Engineer: The target is holo-[acyl-carrier-protein] synthase from Thermoactinomycetaceae.

Target sequence: MIIGIGIDLVEFVRLADIRITRLSERILTSREMETIPTETKRRLEWVAGRFAAKEAVAKAAGCGIGGQLSFQDITIIKGEKGCPSVELSTKSIAALGYQEDVHIHLSITHTNKTAAAFVVIEQRGGIK

Starting nanobody, numbered sequentially rather than by an antibody scheme: EVQLVESGGGLVQPGGSLTLSCAASGFTSSDNKMAWYRQAPGKKRELVAGVESGGKTSYMDSVKGRFTISRDNAKNSVYLQMNSLRAEDTAVYYCAAIIRRNWYTQRTYWGQGTLVTVSS

Modelled complex:
């Protein structure tokens, strides 16, 4: 059963005036920082994609980025066959009530100007 | 098959201490998120403490400074050291493992629970 959806768009021009290092430190977990691209254009696209993804997760969860679900509570990792996947911290799983089986689907794409992310959250079972 | 077996619950006086243990099997606990929850009668189950796969720990506010979560990778086990126990800590304590089953699923597995009673 689908319990939430979220979409977010991040225009690269919106990020042009922000120092990418400072933005990365705010929105990326330490684990994600280990995989950040070194080339400037790829780094911007990658960070914008993660930014859009984390905003989309928060929209799908119905809470926005905040105390229940901060940027640091969301890790975007490379899953099987290179598809992105979402891991939530133990704190956020508890705060959102996601202790039951929850499936979080994420897709990230970009153009030369915009990163976009789409999230679907499904829940199976949990009435026992 | 994932299994979590708690032990160490019991009756203790206010101000006392207990150590809860959770023996894990069917998965490597250090590669996953582990947590302790508790449920008092008539209350919702609540997160007490958690440890991420990378070792970062977190605690509910009411137990900070009194409780410590730790793990022993050699024994595939997770512990909750509970000090300065109070009557409001009385609950059934559950070990939980949050395991990534595939690229879109994190599944929570539960132990059977161990009762902690704090009373005079």
């Amino acid at each position: 059963m689908i319990i939430g959806i979220g979409i977010d768009l991040v225009e690269f021009v919106r990020l042009a005036d922000i120092r990418i290092t400072r933005l990365s430190e705010r929105i990326l977990t330490s684990r994600e920082m280990e995989t950040i691209p070194t080339e400037t254009k790829r780094r911007l696209e990658w960070v914008a994609g993660r930014f859009a993804a984390k905003e989309a997760v928060a929209k799908a969860a119905g809470c926005g980025i905040g105390g229940q679900l901060s940027f640091q509570d969301i890790t975007i990792i490379k899953g099987e066959k290179g598809c992105p996947s979402v891991e939530l911290s133990t704190k956020s799983i508890a705060a959102l009530g996601y202790q039951e089986d929850v499936h979080i689907h994420l897709s990230i794409t970009h153009t030369n100007k915009t990163a976009a992310a789409f999230v679907v959250i499904e829940q199976r079972g949990g009435i026992k | 098959e994932v299994q979590l077996v708690e032990s160490g619950g019991g009756l203790v006086q206010p101000g006392g201490s207990l150590t809860l243990s959770c023996a894990a099997s069917g998965f490597t606990s250090s590669d996953n998120k582990m947590a302790w929850y508790r449920q008092a009668p008539g209350k919702k189950r609540e997160l007490v403490a958690g440890v991420e796969s990378g070792g970062k720990t977190s605690y509910m506010d009411s137990v900070k400074g009194r409780f410590t979560i730790s793990r022993d990778n050699a024994k595939n086990s997770v512990y909750l050291q509970m000090n300065s126990l109070r009557a409001e800590d009385t609950a059934v304590y559950y070990c939980a493992a949050i395991i990534r089953r595939n690229w879109y699923t994190q599944r929570t597995y539960w132990g059977q629970g161990t009762l902690v009673t704090v009373s005079s």

Analyst: Every structure and binding outcome here is computed, not measured.

Engineer: Is binding gained or reduced with Tyr104→His, in the binder's CDR3?

Analyst: Reduced, in the prediction, so the starting design stays as the baseline. Both residues make a backbone hydrogen bond with target Ile104, but tyrosine rests against target His103 and His105, while histidine reaches only His105. The smaller ring probably covers this strand less well. Binder Arg100 also moves its hydrogen bond from target Ser85 to the Val86 backbone.

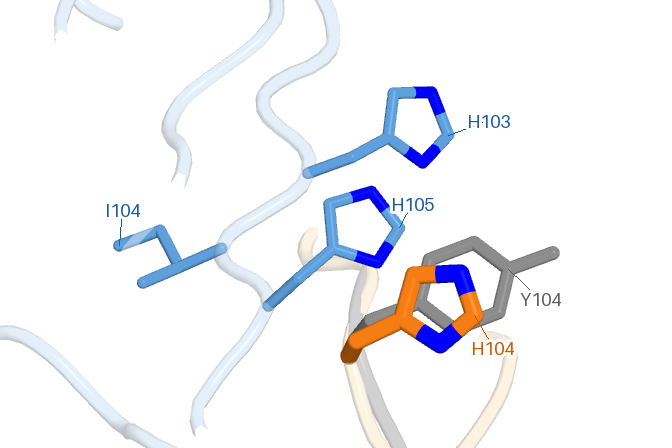
Tyr104→His, with the old side chain gray, the new one orange, and target His103, Ile104 and His105 blue. These views use one predicted model apiece and draw its polar contacts as dashes; the discussion ignores those that don't recur across predictions.

Engineer: Is binding preserved with Trp103→Pro, next door in CDR3?

Analyst: Yes, predicted binding is essentially preserved, and the baseline stays. Tryptophan only skims the target around Gly79, Glu80 and Cys83 through Val86, and proline is similarly loose near target Ser85, Val86 and Ile104. The large ring seems to contribute little here.

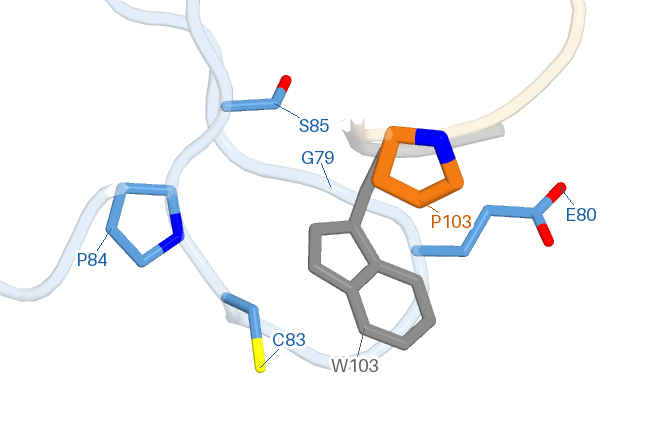
Trp103→Pro beside target Gly79, Glu80, Cys83, Pro84 and Ser85.

Engineer: How does Gly50→Asp, in CDR2, fare against the baseline?

Analyst: It is predicted to fare far worse. Glycine lies just within reach of target Thr90, and with aspartate the binder has no reliable placement. There may be too little room for a charged side chain that needs water around it.

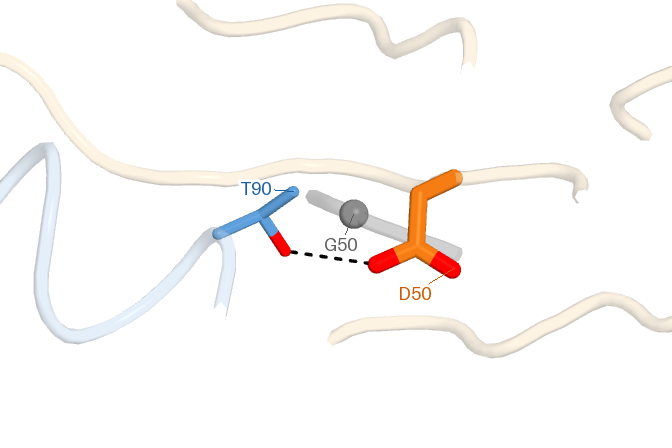
Gly50→Asp near target Thr90.

Engineer: Does Glu52→Asn, also in CDR2, raise or lower binding?

Analyst: It sharply lowers predicted binding. Glutamate lies against target Ser89 and hydrogen-bonds to both the backbone and side chain of target Thr90. The asparagine candidate finds no dependable pose, suggesting that those bonds need glutamate's reach, its charge or both.

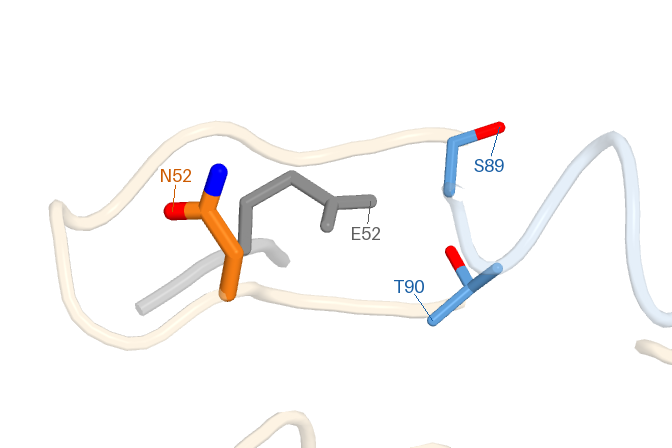
Glu52→Asn beside target Ser89 and Thr90.

Engineer: Is binding preserved with Glu52→Ser instead?

Analyst: No, it is predicted to fall greatly, and the binder's position becomes uncertain. Serine can form hydrogen bonds, but it is short and neutral, and presumably cannot reproduce glutamate's hold on target Thr90.

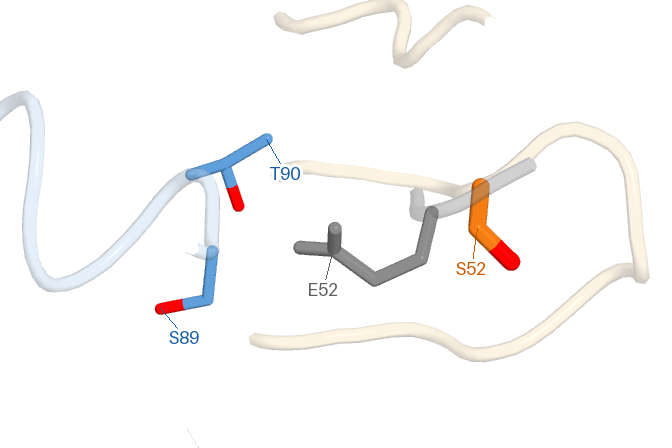
Glu52→Ser laid onto the baseline pose, with target Ser89 and Thr90.

Engineer: How does a candidate fare with Lys33→Ala in CDR1 and Ile98→Asn, Arg100→Leu and Thr105→Ile in CDR3?

Analyst: It fares better in the prediction, and all four replacements enter the baseline. Binder Lys33 and Arg100 give up salt bridges to target Glu87, along with their respective contacts to target Ser89 and Ser85, and their successors make only glancing contact. Binder Asn98 still meets target Ile93, and Ile105 stays against target His103 without threonine's hydrogen bond.

Elsewhere, binder Ala35 settles against target Thr90, and binder Gln106 against target Val102. A closer fit may outweigh the lost polar bonds, but no single replacement can take the credit.

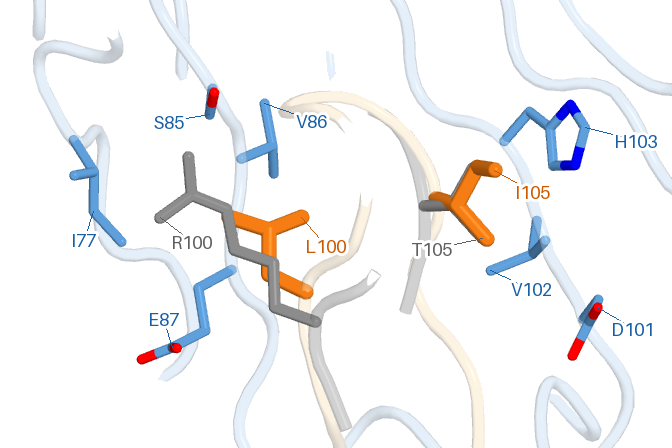
Arg100→Leu and Thr105→Ile, with target Ile77, Ser85 through Glu87, and Asp101 through His103.

Engineer: Is binding gained or reduced with Gly50→Tyr in CDR2 plus Tyr104→Gln, Ile105→Thr and Thr108→Leu in CDR3?

Analyst: Reduced, as modelled, so none is kept. The pose shifts, and binder Tyr50 finds no steady partner. Gln104 loses the backbone pairing with target Ile104, while Leu108 trades a hydrogen bond to the target Gln99 backbone for contact with target Ile93 and Ala94. New hydrogen bonds, from Thr105 to target His103 and from binder Asn98 to target Leu88 and Thr90, apparently do not compensate.

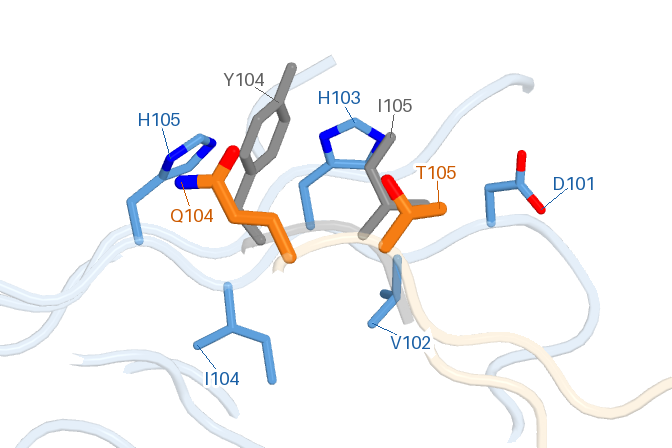
Tyr104→Gln and Ile105→Thr along target Asp101 through His105.

Engineer: Does binding hold up with Gly50→Tyr and Glu52→Val in CDR2, together with Asn98→Met and Thr108→Ser in CDR3?

Analyst: No, expected binding is much reduced, with no trustworthy pose. In the baseline, these positions meet target Ser89, Thr90, Ile93 and Gln99. Losing binder Glu52 is a plausible cause, given the single replacements there, but the four effects cannot be separated.

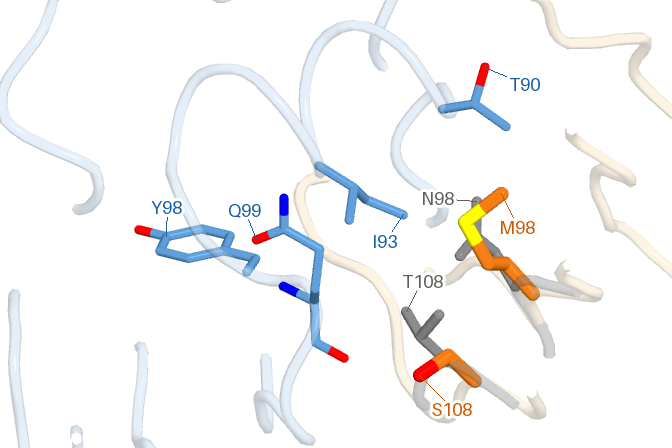
Thr108→Ser and Asn98→Met laid onto the baseline pose, with target Thr90, Ile93, Tyr98 and Gln99.

Engineer: How does Tyr104→His fare on the current baseline?

Analyst: About equally, by prediction, so tyrosine stays. This time histidine keeps contact with both target His103 and His105, as well as the backbone bond to target Ile104. Either ring seems adequate when the surrounding loop lets it reach both histidines.

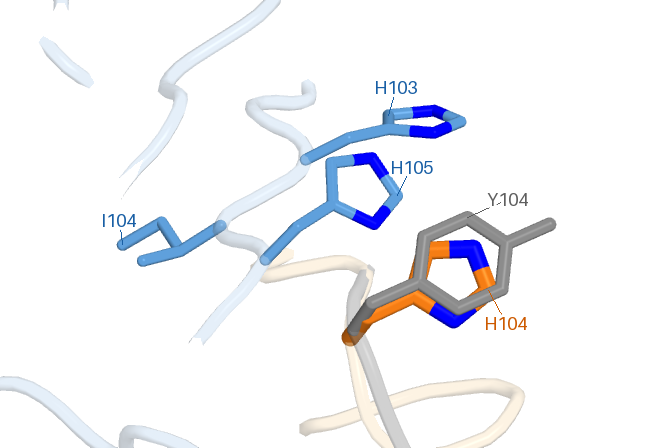
Tyr104→His beside target His103, Ile104 and His105.

Engineer: Is binding gained or reduced with Glu52→Val alone?

Analyst: Greatly reduced, in the prediction, and no convincing complex emerges. Valine's nonpolar side chain cannot make glutamate's hydrogen bonds to target Thr90. Like asparagine and serine, it is shorter and uncharged, which may explain their shared outcome.

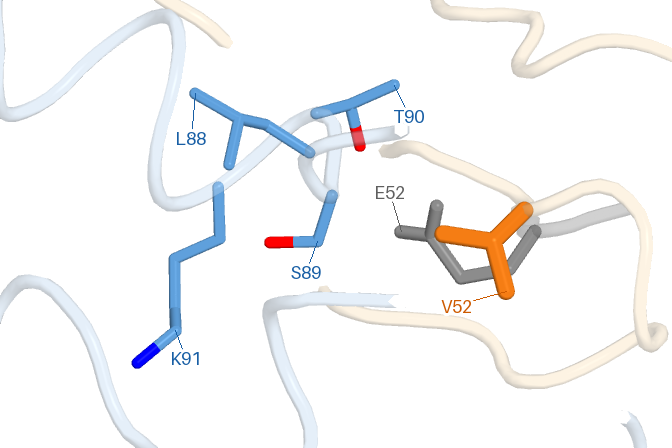
Glu52→Val beside target Leu88, Ser89, Thr90 and Lys91.

Engineer: Is binding preserved with Asn98→Asp in CDR3?

Analyst: No, computed binding drops steeply, and the binder cannot be placed with confidence. Asparagine sits against target Ile93, as the original isoleucine does. Aspartate is nearly the same shape as asparagine, so the likely problem is a negative charge beside that hydrophobic side chain.

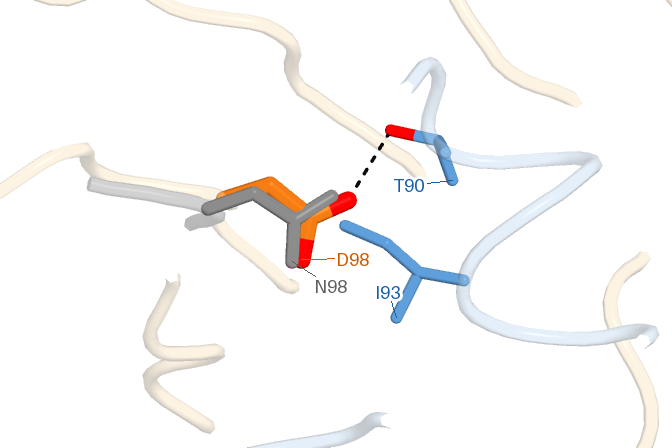
Asn98→Asp near target Thr90 and Ile93.

Engineer: How does Ser53→Glu, in CDR2, compare with the baseline?

Analyst: It is predicted to fare worse. Serine's hydrogen bond to target Arg31 becomes a salt bridge, but the new carboxylate also lies close to target Glu87. Around target Thr90, binder Glu52 loses a hydrogen bond and Ala35 loses contact, while binder Leu47 and Asn98 gain interactions. Charge repulsion and this rearrangement may cost more than the salt bridge provides.

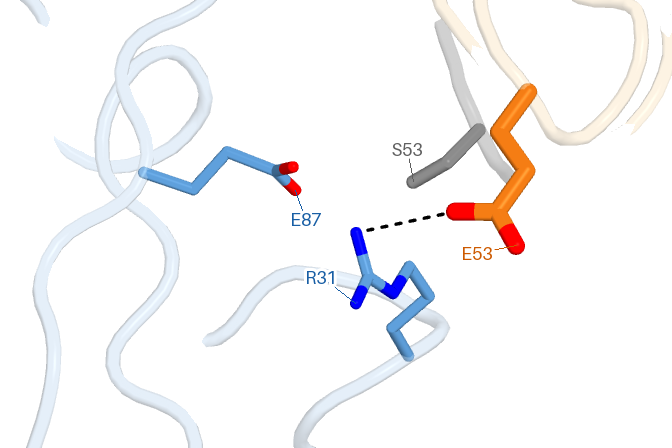
Ser53→Glu with target Arg31 and Glu87.

Engineer: Does binding rise or fall with Ser53→Pro in CDR2 and Leu100→Val, Gln106→Pro and Arg107→Lys in CDR3?

Analyst: It falls a long way in the prediction, leaving the pose unresolved. In the baseline, Ser53 bonds to target Arg31, Gln106 to the backbones of target Leu88 and Val102, and Arg107 to target Asp101, while Leu100 makes little contact. Proline lacks a backbone amide hydrogen and could disrupt the pairing at binder position 106, though this candidate does not isolate that effect.

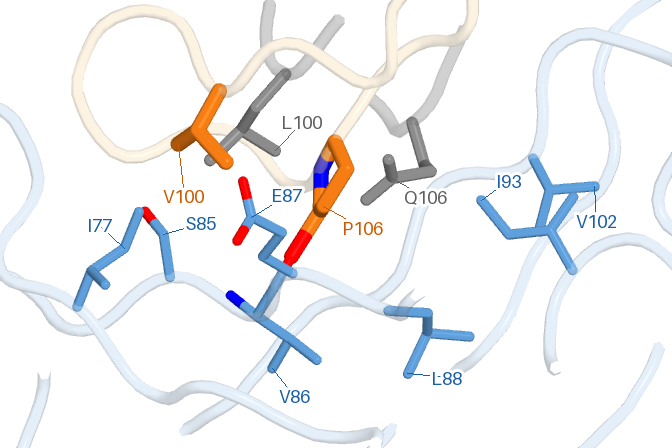
Gln106→Pro and Leu100→Val, with target Ile77, Ser85 through Leu88, Ile93 and Val102.

Engineer: Is binding preserved with Gly50→His and Ser53→Lys in CDR2, plus Asn98→Trp and Ile105→Leu in CDR3?

Analyst: No, it is predicted to be far weaker, with no settled binding position. The baseline residues lie by target Thr90, Arg31, Ile93 and His103, respectively. The larger rings might crowd the target helix, and lysine might repel target Arg31, but the cause remains uncertain.

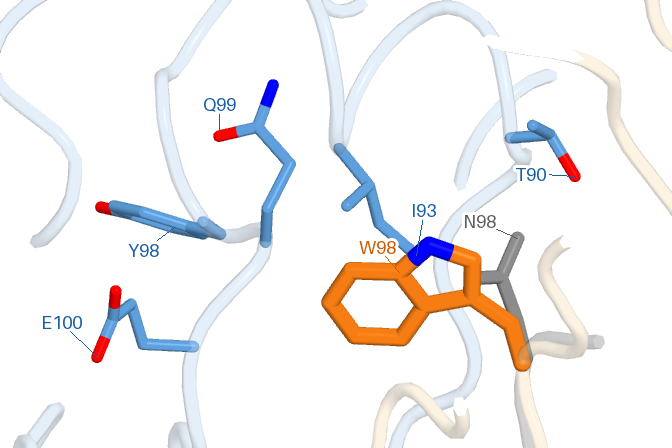
Asn98→Trp with target Thr90, Ile93, Tyr98, Gln99 and Glu100.

Engineer: How does Glu52→Ser in CDR2 fare alongside Asn98→Ser, Ile105→Val and Arg107→Leu in CDR3?

Analyst: Far worse, as modelled, and without a credible pose. Leucine cannot keep arginine's salt bridge to target Asp101, and the smaller Ser98 and Val105 may loosen contact with target Ile93 and His103. Glu52→Ser alone is very damaging in the starting design, however, so this says little about the others.

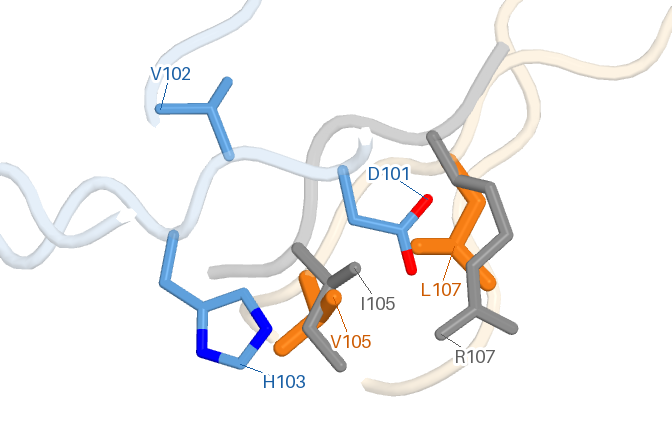
Arg107→Leu and Ile105→Val laid onto the baseline pose, with target Asp101, Val102 and His103.

Engineer: Is binding gained or reduced with Ser58→Asn in CDR2?

Analyst: Gained, according to the prediction, and Asn58 joins the baseline. Serine only grazes target Thr90, whereas the longer asparagine hydrogen-bonds to it. Binder Glu52 also nestles against that threonine. The amide seems to reinforce an existing anchor without adding charge.

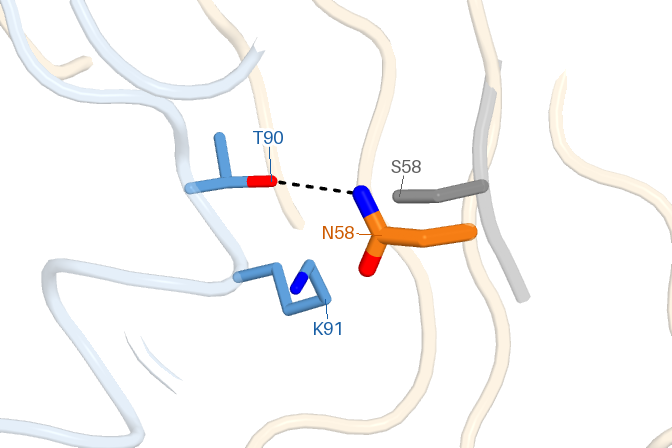
Ser58→Asn beside target Thr90 and Lys91.

Engineer: Is binding preserved with Ile105→Thr, which restores the original CDR3 residue?

Analyst: Yes, it is essentially preserved in the prediction, and isoleucine stays. Threonine remains against target His103, adds a hydrogen bond to it and contacts target Asp101. Meanwhile, binder Asn98 loses contact with target Ile93, and binder Gln106 shifts its packing from target Val102 to Glu87. Gains and losses appear to cancel.

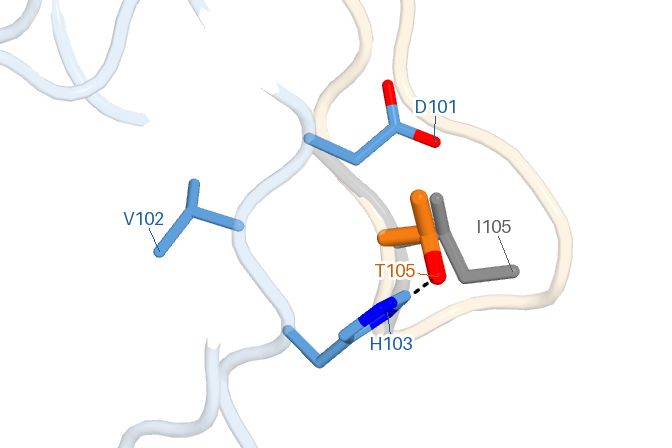
Ile105→Thr beside target Asp101, Val102 and His103.

Engineer: How does Ala35→His, in CDR1, fare?

Analyst: It is predicted to fare far worse. Alanine's methyl group fits against target Thr90, and the histidine candidate has no well-defined pose. Its ring is probably too large for that space.

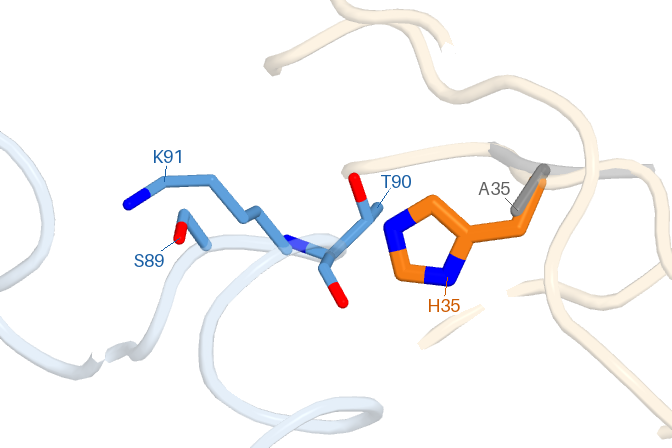
Ala35→His laid onto the baseline pose, with target Ser89, Thr90 and Lys91.

Engineer: Which design comes out best overall?

Analyst: The one carrying Lys33→Ala, Ser58→Asn, Ile98→Asn, Arg100→Leu and Thr105→Ile. It is predicted to bind far better than the start, with moderate confidence in its interface.

Final sequence: EVQLVESGGGLVQPGGSLTLSCAASGFTSSDNAMAWYRQAPGKKRELVAGVESGGKTNYMDSVKGRFTISRDNAKNSVYLQMNSLRAEDTAVYYCAANILRNWYIQRTYWGQGTLVTVSS

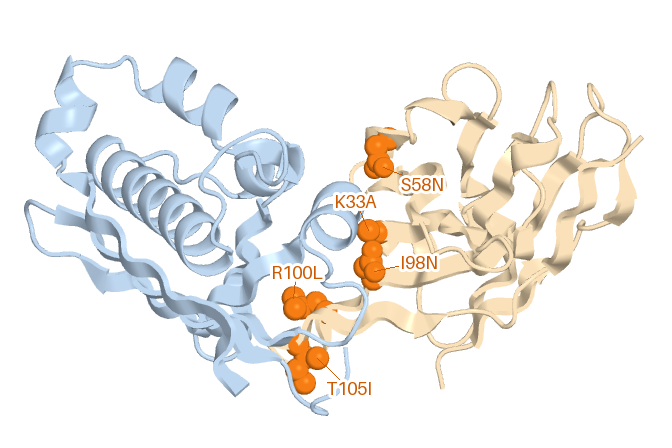
The final complex, with the target pale blue, the binder pale orange and side chains that differ from the start as orange spheres.

Engineer: What does this target want from a binder?

Analyst: The predictions favor a hydrogen-bonded hold on target Thr90, supplied by binder Glu52 and Asn58, with small residues at binder positions 35 and 50. They also favor an uncharged residue at binder position 98, against target Ile93.

In CDR3, they favor backbone pairing from binder positions 104 and 106 to target Ile104 and Val102, with a ring at binder 104 spanning target His103 and His105. Binder position 105 accepts isoleucine or threonine. The best design also keeps Arg107 paired with target Asp101, Leu47 against target Ala94, and Tyr37, Thr108 and Trp110 around target Gln99, though none of these is tested alone. Salt bridges to target Glu87 appear dispensable.

The predictions argue against shorter, neutral replacements for binder Glu52, bulk at binder position 35, and acidic side chains at binder positions 50, 53 and 98.